# Swapping side chains on a minibinder for Immunity protein 22

The target is Immunity protein 22 of a polymorphic toxin system from Actinomycetes.

Target sequence: MSYDLAVWDGERPLDNHQAGLTYDELYERYLESDDVVVPPAPRIVAYVEALVARYPDDADRSVVWASSPVIDEASGPIVYLLMSYGKAEEVSEYAAALARERGLVCFDPQGECLQP

Starting minibinder: HILRFEPDAEALRQVDQWPLERRRRFRAALRRVSKGLRKLGSDESPEELMGLANPEKAAGPIDIDASGLSESDRAQLRNAMADIEELAAQ

Folding the sequences together gives this model.
């Protein structure tokens, strides 16, 4: 089983409930449809580049990522990160911290909660 | 390297009745299987592979020859398949 995080460029929601509503909207708009390809926003591209510089996502070293390359999971203002459950604690902490440093929102859809 | 995929096809045909987040995790796992199949050179969708488009098709174990994938890509495909099996069993 993968551990998933959603990272997006937008105003930080007030609480977990509002974050869940925003997540649902972004998921439906950008991630659910295969018919619409929306190029990733520049801040999301930069985030993914920094993330994979620390945790490479190429096939030979992709023990960390359940879905690679990571940029393939980005659309518009949102990227959906899928981490291998064996590495998820370390990688998710790094991914959330990097999102915070860059003013991005990080949401855990399994726990339905904003990350710090 | 042969990967065995044993999804509960009847449960998967009822996916419209699942809680929303369970459906979303299923869709994400399908994308991961699709990536693996494409790297093997297959044009078959995961739904076709599992017989979900044809309810008259008998369900059974599916063997996928993953010898053409790197070790990492095989692990990703295996894990995506296991995730689908687990989601169907909930």
């Amino acid at each position: 089983m993968s551990y998933d995080l959603a990272v997006w460029d937008g105003e930080r929601p007030l609480d977990n409930h509002q974050a869940g509503l925003t997540y649902d909207e972004l998921y439906e708009r950008y991630l659910e449809s295969d018919d619409v390809v929306v190029p990733p926003a520049p801040r999301i591209v930069a985030y993914v580049e920094a993330l994979v510089a620390r945790y490479p996502d190429d096939a030979d070293r992709s023990v960390v990522w359940a879905s690679s390359p990571v940029i393939d999971e980005a659309s518009g203002p949102i990227v959906y990160l899928l981490m291998s459950y064996g590495k998820a604690e370390e990688v998710s902490e790094y991914a959330a911290a990097l999102a915070r440093e860059r003013g991005l929102v990080c949401f855990d859809p399994q726990g339905e909660c904003l990350q710090p | 390297h042969i990967l065995r995929f044993e999804p509960d096809a009847e449960a998967l045909r009822q996916v419209d009745q699942w809680p929303l987040e369970r459906r979303r995790r299923f869709r994400a796992a399908l994308r991961r299987v699709s990536k693996g199949l494409r790297k093997l050179g297959s044009d078959e969708s995961p739904e076709e592979l599992m017989g979900l488009a044809n309810p008259e098709k008998a369900a059974g174990p599916i063997d996928i020859d993953a010898s053409g994938l790197s070790e990492s890509d095989r692990a990703q495909l295996r894990n995506a398949m296991a995730d689908i099996e687990e989601l169907a069993a909930q």

All structures and binding changes here are computed predictions, not measurements.

## Round 1: Arg32Gln

Arg32Gln, in the binder's second helix, leaves predicted binding about unchanged. Arginine hydrogen-bonds to the backbone of target Ala66, whereas glutamine bonds to target Ser67 and Glu73. Both rest against Ser67. The trade looks even, and the starting design remains the baseline.

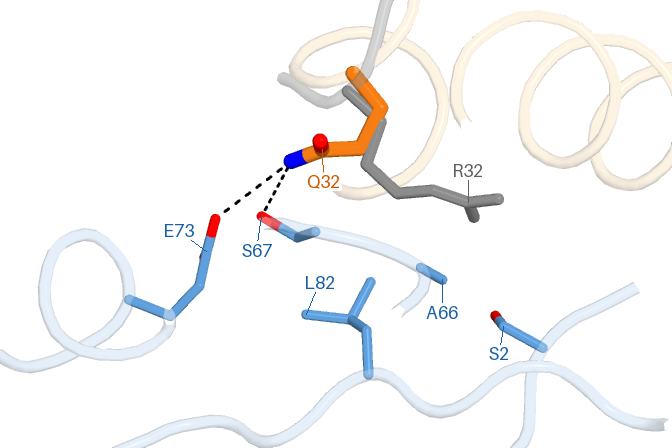
Arg32Gln near target Ala66, Ser67 and Glu73, with the old side chain gray, the new one orange and target residues blue. Only one of the repeated predictions is pictured each time, with dashes for its possible hydrogen bonds; the text counts only contacts that most of the models share.

## Round 2: Glu21Ala

With Glu21Ala in helix 2, the modelled interaction gets stronger. Glutamate only grazes target Tyr23 and Pro109, while alanine sits against target Glu112, and binder Arg24 and Arg27 gain salt bridges. Removing a negative charge beside an acidic surface plausibly helps. The swap joins the baseline.

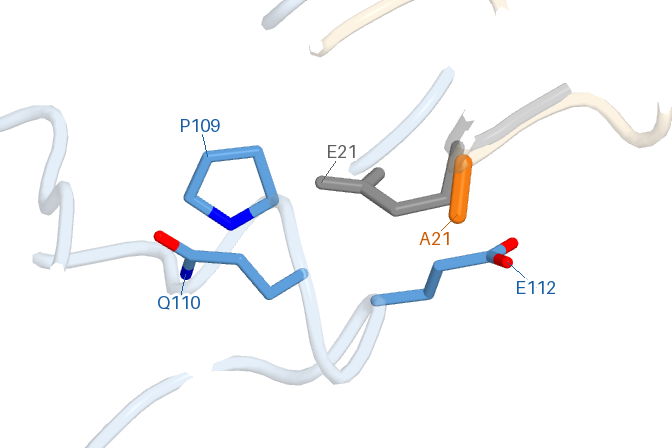
Glu21Ala beside target Pro109, Gln110 and Glu112, with the old binder overlaid on the new pose.

## Round 3: Ser34Arg

Ser34Arg is predicted to boost binding. Further along helix 2, serine's hydrogen bond to Asp34 in a target loop gives way to packing and a salt bridge with the same residue. Pairing opposite charges probably explains the gain, and the swap is kept.

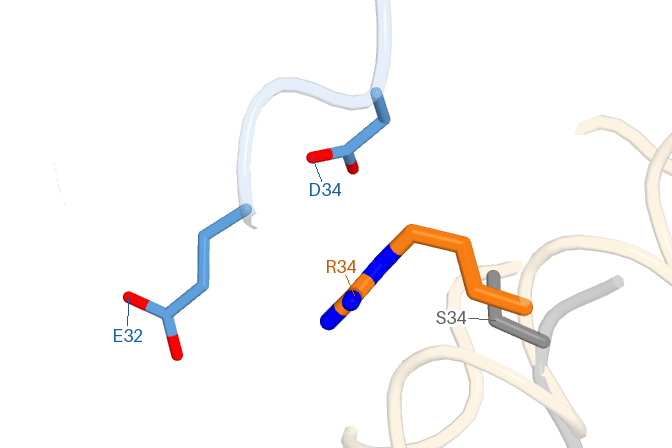
Ser34Arg with target Glu32 and Asp34.

## Round 4: Ala28Asp and Arg34Lys

Together, Ala28Asp and Arg34Lys improve predicted binding. Binder Asp28 retains alanine's contact with target Tyr80 and adds packing and hydrogen bonding to target Tyr27, despite lying near the negative target Asp4. Binder Lys34 preserves the salt bridge to target Asp34. The Tyr27 contacts are suggestive, but neither swap can take sole credit. Both enter the baseline.

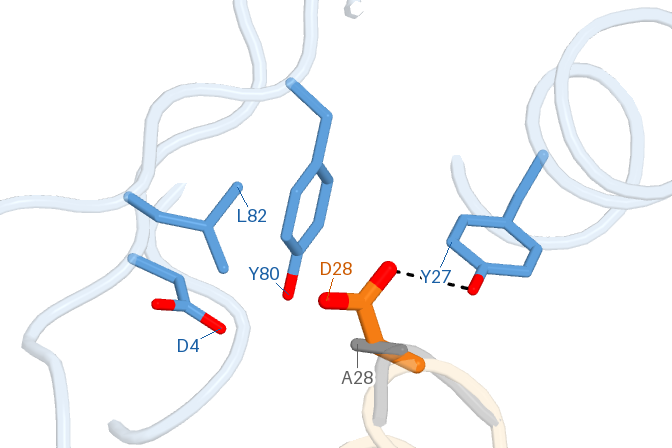
Ala28Asp among target Asp4, Tyr27, Tyr80 and Leu82.

## Round 5: Arg24Met and Glu86Leu

Pairing Arg24Met with Glu86Leu sharply reduces predicted binding. In the baseline, binder Arg24 bonds to the backbone of target Gly20, lies against Tyr23 and pairs with Asp24. Binder Glu86, in helix 4, touches target Met1. The variant cannot be placed reliably. Methionine's lack of charge is a possible cause, though either swap could contribute.

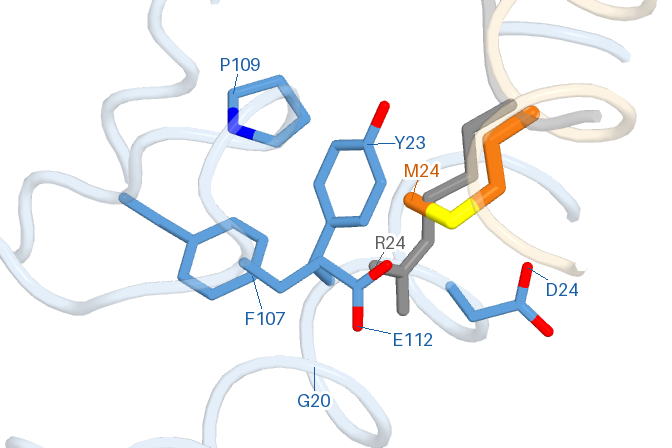
Arg24Met near target Gly20, Tyr23 and Asp24.

## Round 6: Arg27Asp

Arg27Asp is predicted to be very harmful. This helix 2 arginine forms salt bridges with target Asp24 and Glu28 and leans on Tyr27 and Glu32. With aspartate, no dependable pose emerges, probably because attraction to this acidic patch turns into repulsion.

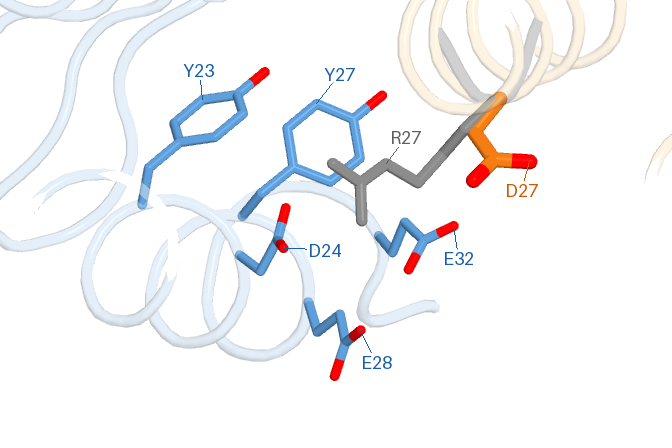
Arg27Asp overlaid on the earlier pose, with target Asp24, Tyr27, Glu28 and Glu32.

## Round 7: Leu20Arg and Arg27Tyr

With Leu20Arg and Arg27Tyr, the modelled interaction gets much weaker. Binder Leu20 only brushes target Glu112, whereas tyrosine cannot reproduce binder Arg27's salt bridges. Losing that charge would fit round 6, but the variant's placement is uncertain and the swaps are not separated.

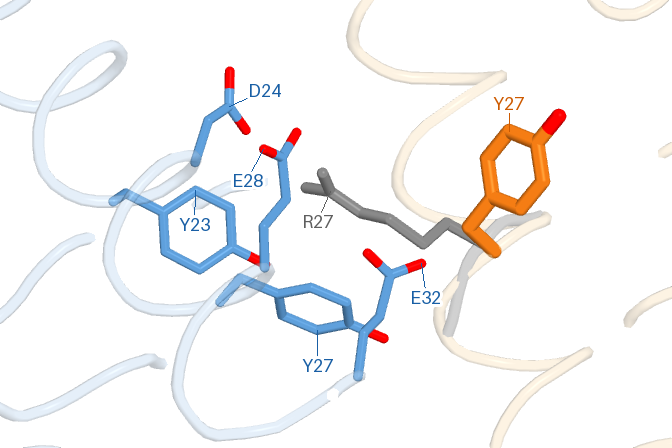
Arg27Tyr overlaid on the earlier pose, near target Asp24, Tyr27 and Glu28.

## Round 8: Leu40Gln

Leu40Gln is predicted to be harmless. Although the position belongs to helix 2, neither leucine nor glutamine makes lasting contact with the target, which may be why polarity matters little here. The baseline keeps leucine.

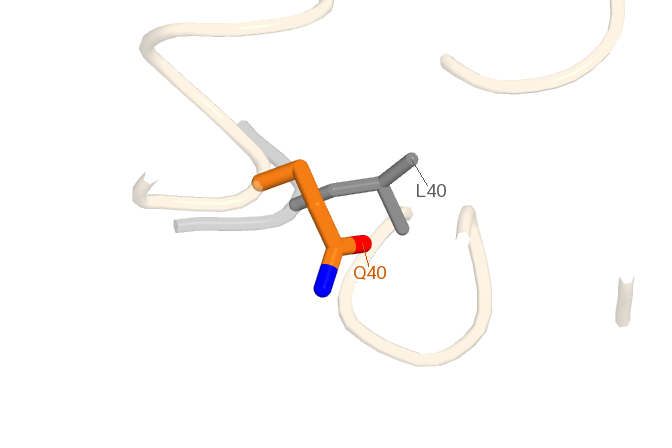
Leu40Gln, with no target residue close enough to draw.

## Round 9: Arg24Leu and Asp28Tyr

Predicted binding is greatly reduced by Arg24Leu with Asp28Tyr. Leucine cannot supply arginine's salt bridge to target Asp24, and a bulky ring may crowd the spot where aspartate meets target Tyr27 and Tyr80. Both explanations are tentative, since there is no trustworthy pose to inspect.

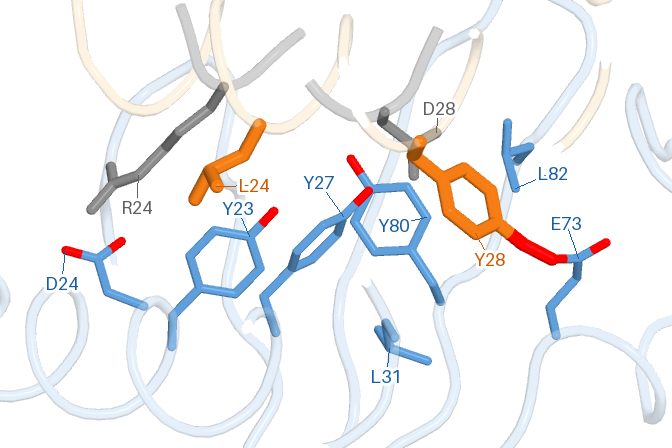
Asp28Tyr and Arg24Leu with target Tyr23, Asp24, Tyr27 and Tyr80.

## Round 10: Asp28Lys

Asp28Lys is predicted to diminish binding severely. A positive charge might seem a good match for nearby target Asp4, yet the variant finds no convincing placement. Perhaps the long lysine cannot reproduce aspartate's fit and hydrogen bonding at target Tyr27.

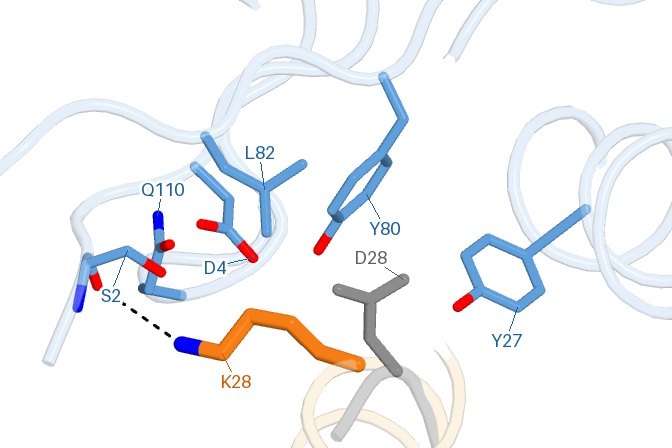
Asp28Lys near target Asp4, Tyr27 and Tyr80.

## Round 11: Asp28Glu and Leu87Lys

Combining Asp28Glu and Leu87Lys makes the modelled interaction far weaker. Glutamate still hydrogen-bonds to target Tyr27 and touches Tyr80. In helix 4, however, lysine gives up leucine's packing against target Met1, and binder Arg25 and Asp83 lose their hold on it too. Disrupting this hydrophobic contact may be costly, though this pair alone cannot show it.

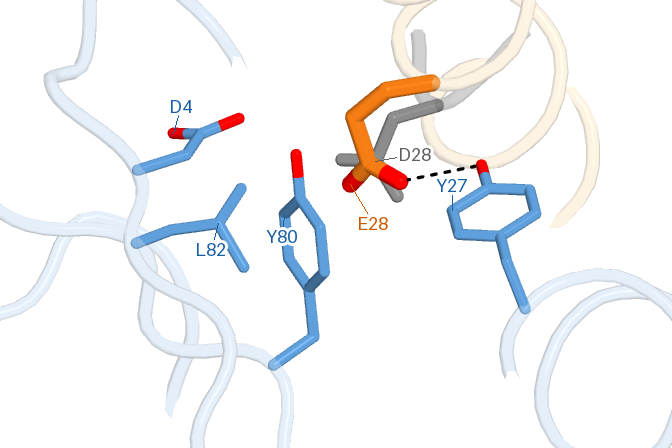
Asp28Glu beside target Asp4, Tyr27 and Tyr80.

## Round 12: Ala75Glu

After Ala75Glu, predicted binding is essentially unchanged. Neither side chain at this helix 4 position consistently reaches the target, so the added charge seems to have little to act on. The baseline stays.

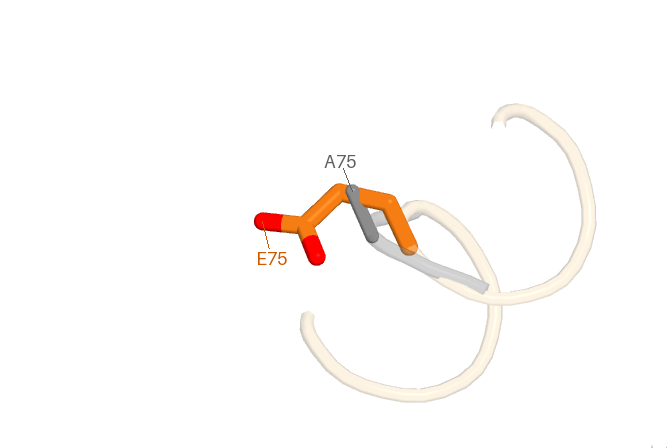
Ala75Glu, with no target residue within drawing range.

## Round 13: Asp28Leu

Asp28Leu strongly reduces predicted binding. Leucine still nestles against target Tyr27 and Tyr80, but the hydrogen bonding disappears, the binder shifts, and its Arg27 loses the salt bridge to target Asp24. Since alanine serves here in earlier designs, the trouble may be added bulk without a hydrogen-bond acceptor.

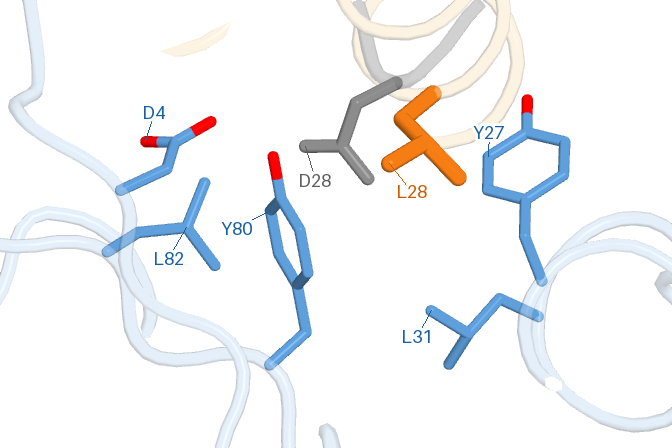
Asp28Leu among target Tyr27, Leu31, Tyr80 and Leu82.

## Round 14: Arg32Lys

Arg32Lys is predicted to be highly harmful. In the current baseline, arginine rests on target Leu82. Lysine keeps that contact and adds a hydrogen bond to target Ser2 and a salt bridge to Asp4. However, the pose moves, and binder Arg25 lets go of target Met1, Ser2 and Gln110. The local gains apparently come at the expense of the wider fit.

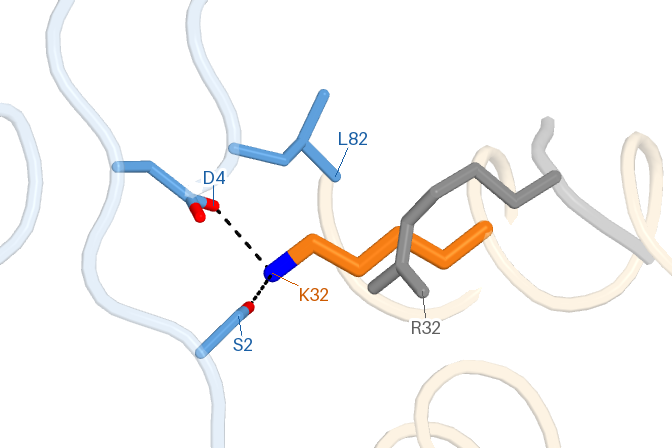
Arg32Lys with target Ser2, Asp4 and Leu82.

## Round 15: Asp28Glu and Ser67Asp

Asp28Glu with Ser67Asp leaves predicted binding about the same, and neither is kept. Glutamate preserves the hydrogen bonding to target Tyr27, although it approaches the like-charged target Glu73. Binder position 67, in a loop, has no stable target contact either way. Glutamate thus looks tolerable, pointing to Leu87Lys as the likelier problem in round 11.

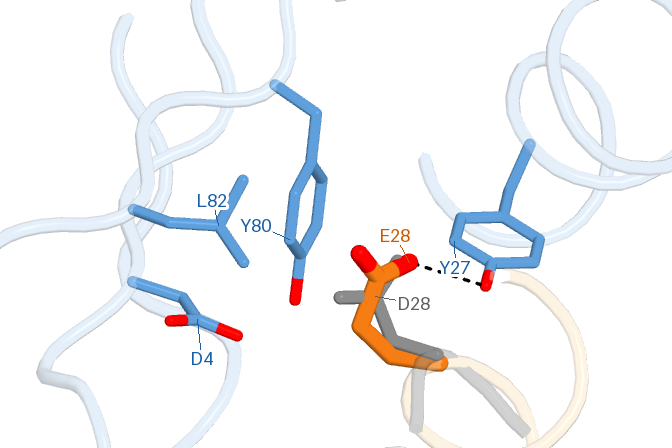
Asp28Glu with target Asp4, Tyr27, Tyr80 and Leu82.

## Round 16: Arg24Tyr and Lys35Gly

The modelled interaction gets much weaker with Arg24Tyr and Lys35Gly. These swaps remove the charges that pair with target Asp24 and Glu73, respectively, and glycine may also loosen helix 2. The predicted arrangement is too uncertain to distinguish these effects.

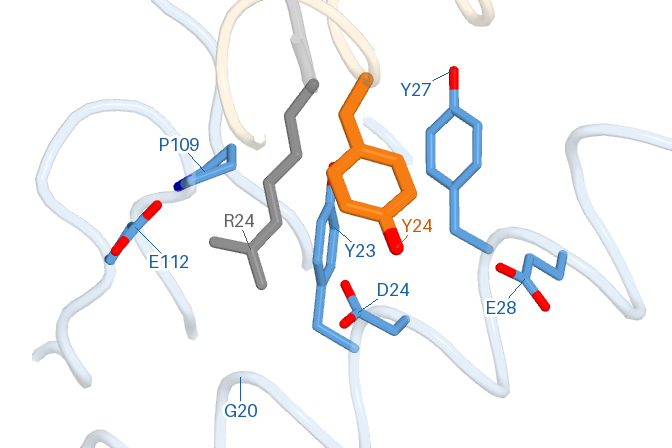
Arg24Tyr near target Gly20, Tyr23, Asp24 and Tyr27.

## Round 17: Arg24Tyr and Arg78Glu

Arg24Tyr with Arg78Glu is predicted to diminish binding. Tyrosine lies against target Tyr23 and Pro109 but lacks arginine's links to Gly20 and Asp24. Binder position 78, in helix 4, has no persistent target contact before or after, so the tyrosine is the likelier cause. The drop is milder than in round 16, suggesting that Lys35Gly adds harm there.

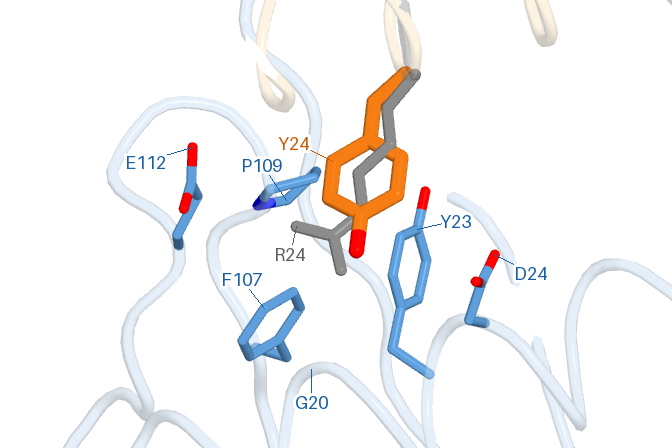
Arg24Tyr with target Gly20, Tyr23, Asp24 and Pro109.

## Round 18: Gln76Met

Gln76Met is predicted to be neutral. This helix 4 glutamine hydrogen-bonds to target Ser67 and the backbone of Ser68, while methionine merely skims that loop. A new bond from binder Asn79 to the backbone of target Ala66 may compensate. The baseline keeps glutamine.

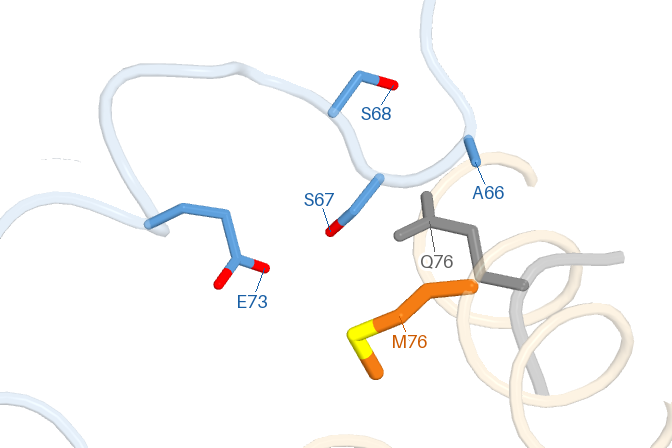
Gln76Met beside target Ala66, Ser67, Ser68 and Glu73.

## What this target wants from a binder

The best design is the baseline from round 4, carrying Glu21Ala, Ala28Asp and, by way of arginine, Ser34Lys. Its interface is confidently modelled, and predicted binding is greatly improved over the start.

Final sequence: HILRFEPDAEALRQVDQWPLARRRRFRDALRRVKKGLRKLGSDESPEELMGLANPEKAAGPIDIDASGLSESDRAQLRNAMADIEELAAQ

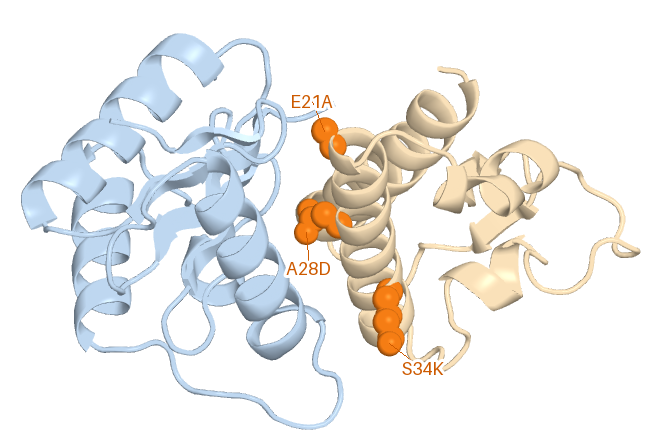
The final complex, with the target pale blue, the binder pale orange and side chains that differ from the start as orange spheres.

The predictions favor a positively charged helix 2 facing the target's acidic residues. Binder Arg24 and Arg27 pair with target Asp24, with Arg27 also reaching Glu28. Binder Arg31 and Lys35 meet target Glu73, while binder Lys34 and Arg38 meet target Asp34. At binder position 21, small, neutral alanine is preferred to glutamate.

Binder position 28 is the exception, favoring aspartate or glutamate that can hydrogen-bond to target Tyr27. Binder Arg25 and the hydrophobic Leu87 appear to secure the region around target Met1. Binder positions 40, 67, 75 and 76 seem more forgiving, at least for the swaps tried.

The predictions argue against replacing binder Arg24 or Arg27, putting lysine, leucine or probably tyrosine at 28, and, less directly, placing glycine at 35 or lysine at 87. Matching charge is not enough either: position 32 accepts glutamine in the starting design, yet lysine there shifts the later baseline's pose and sharply reduces predicted binding.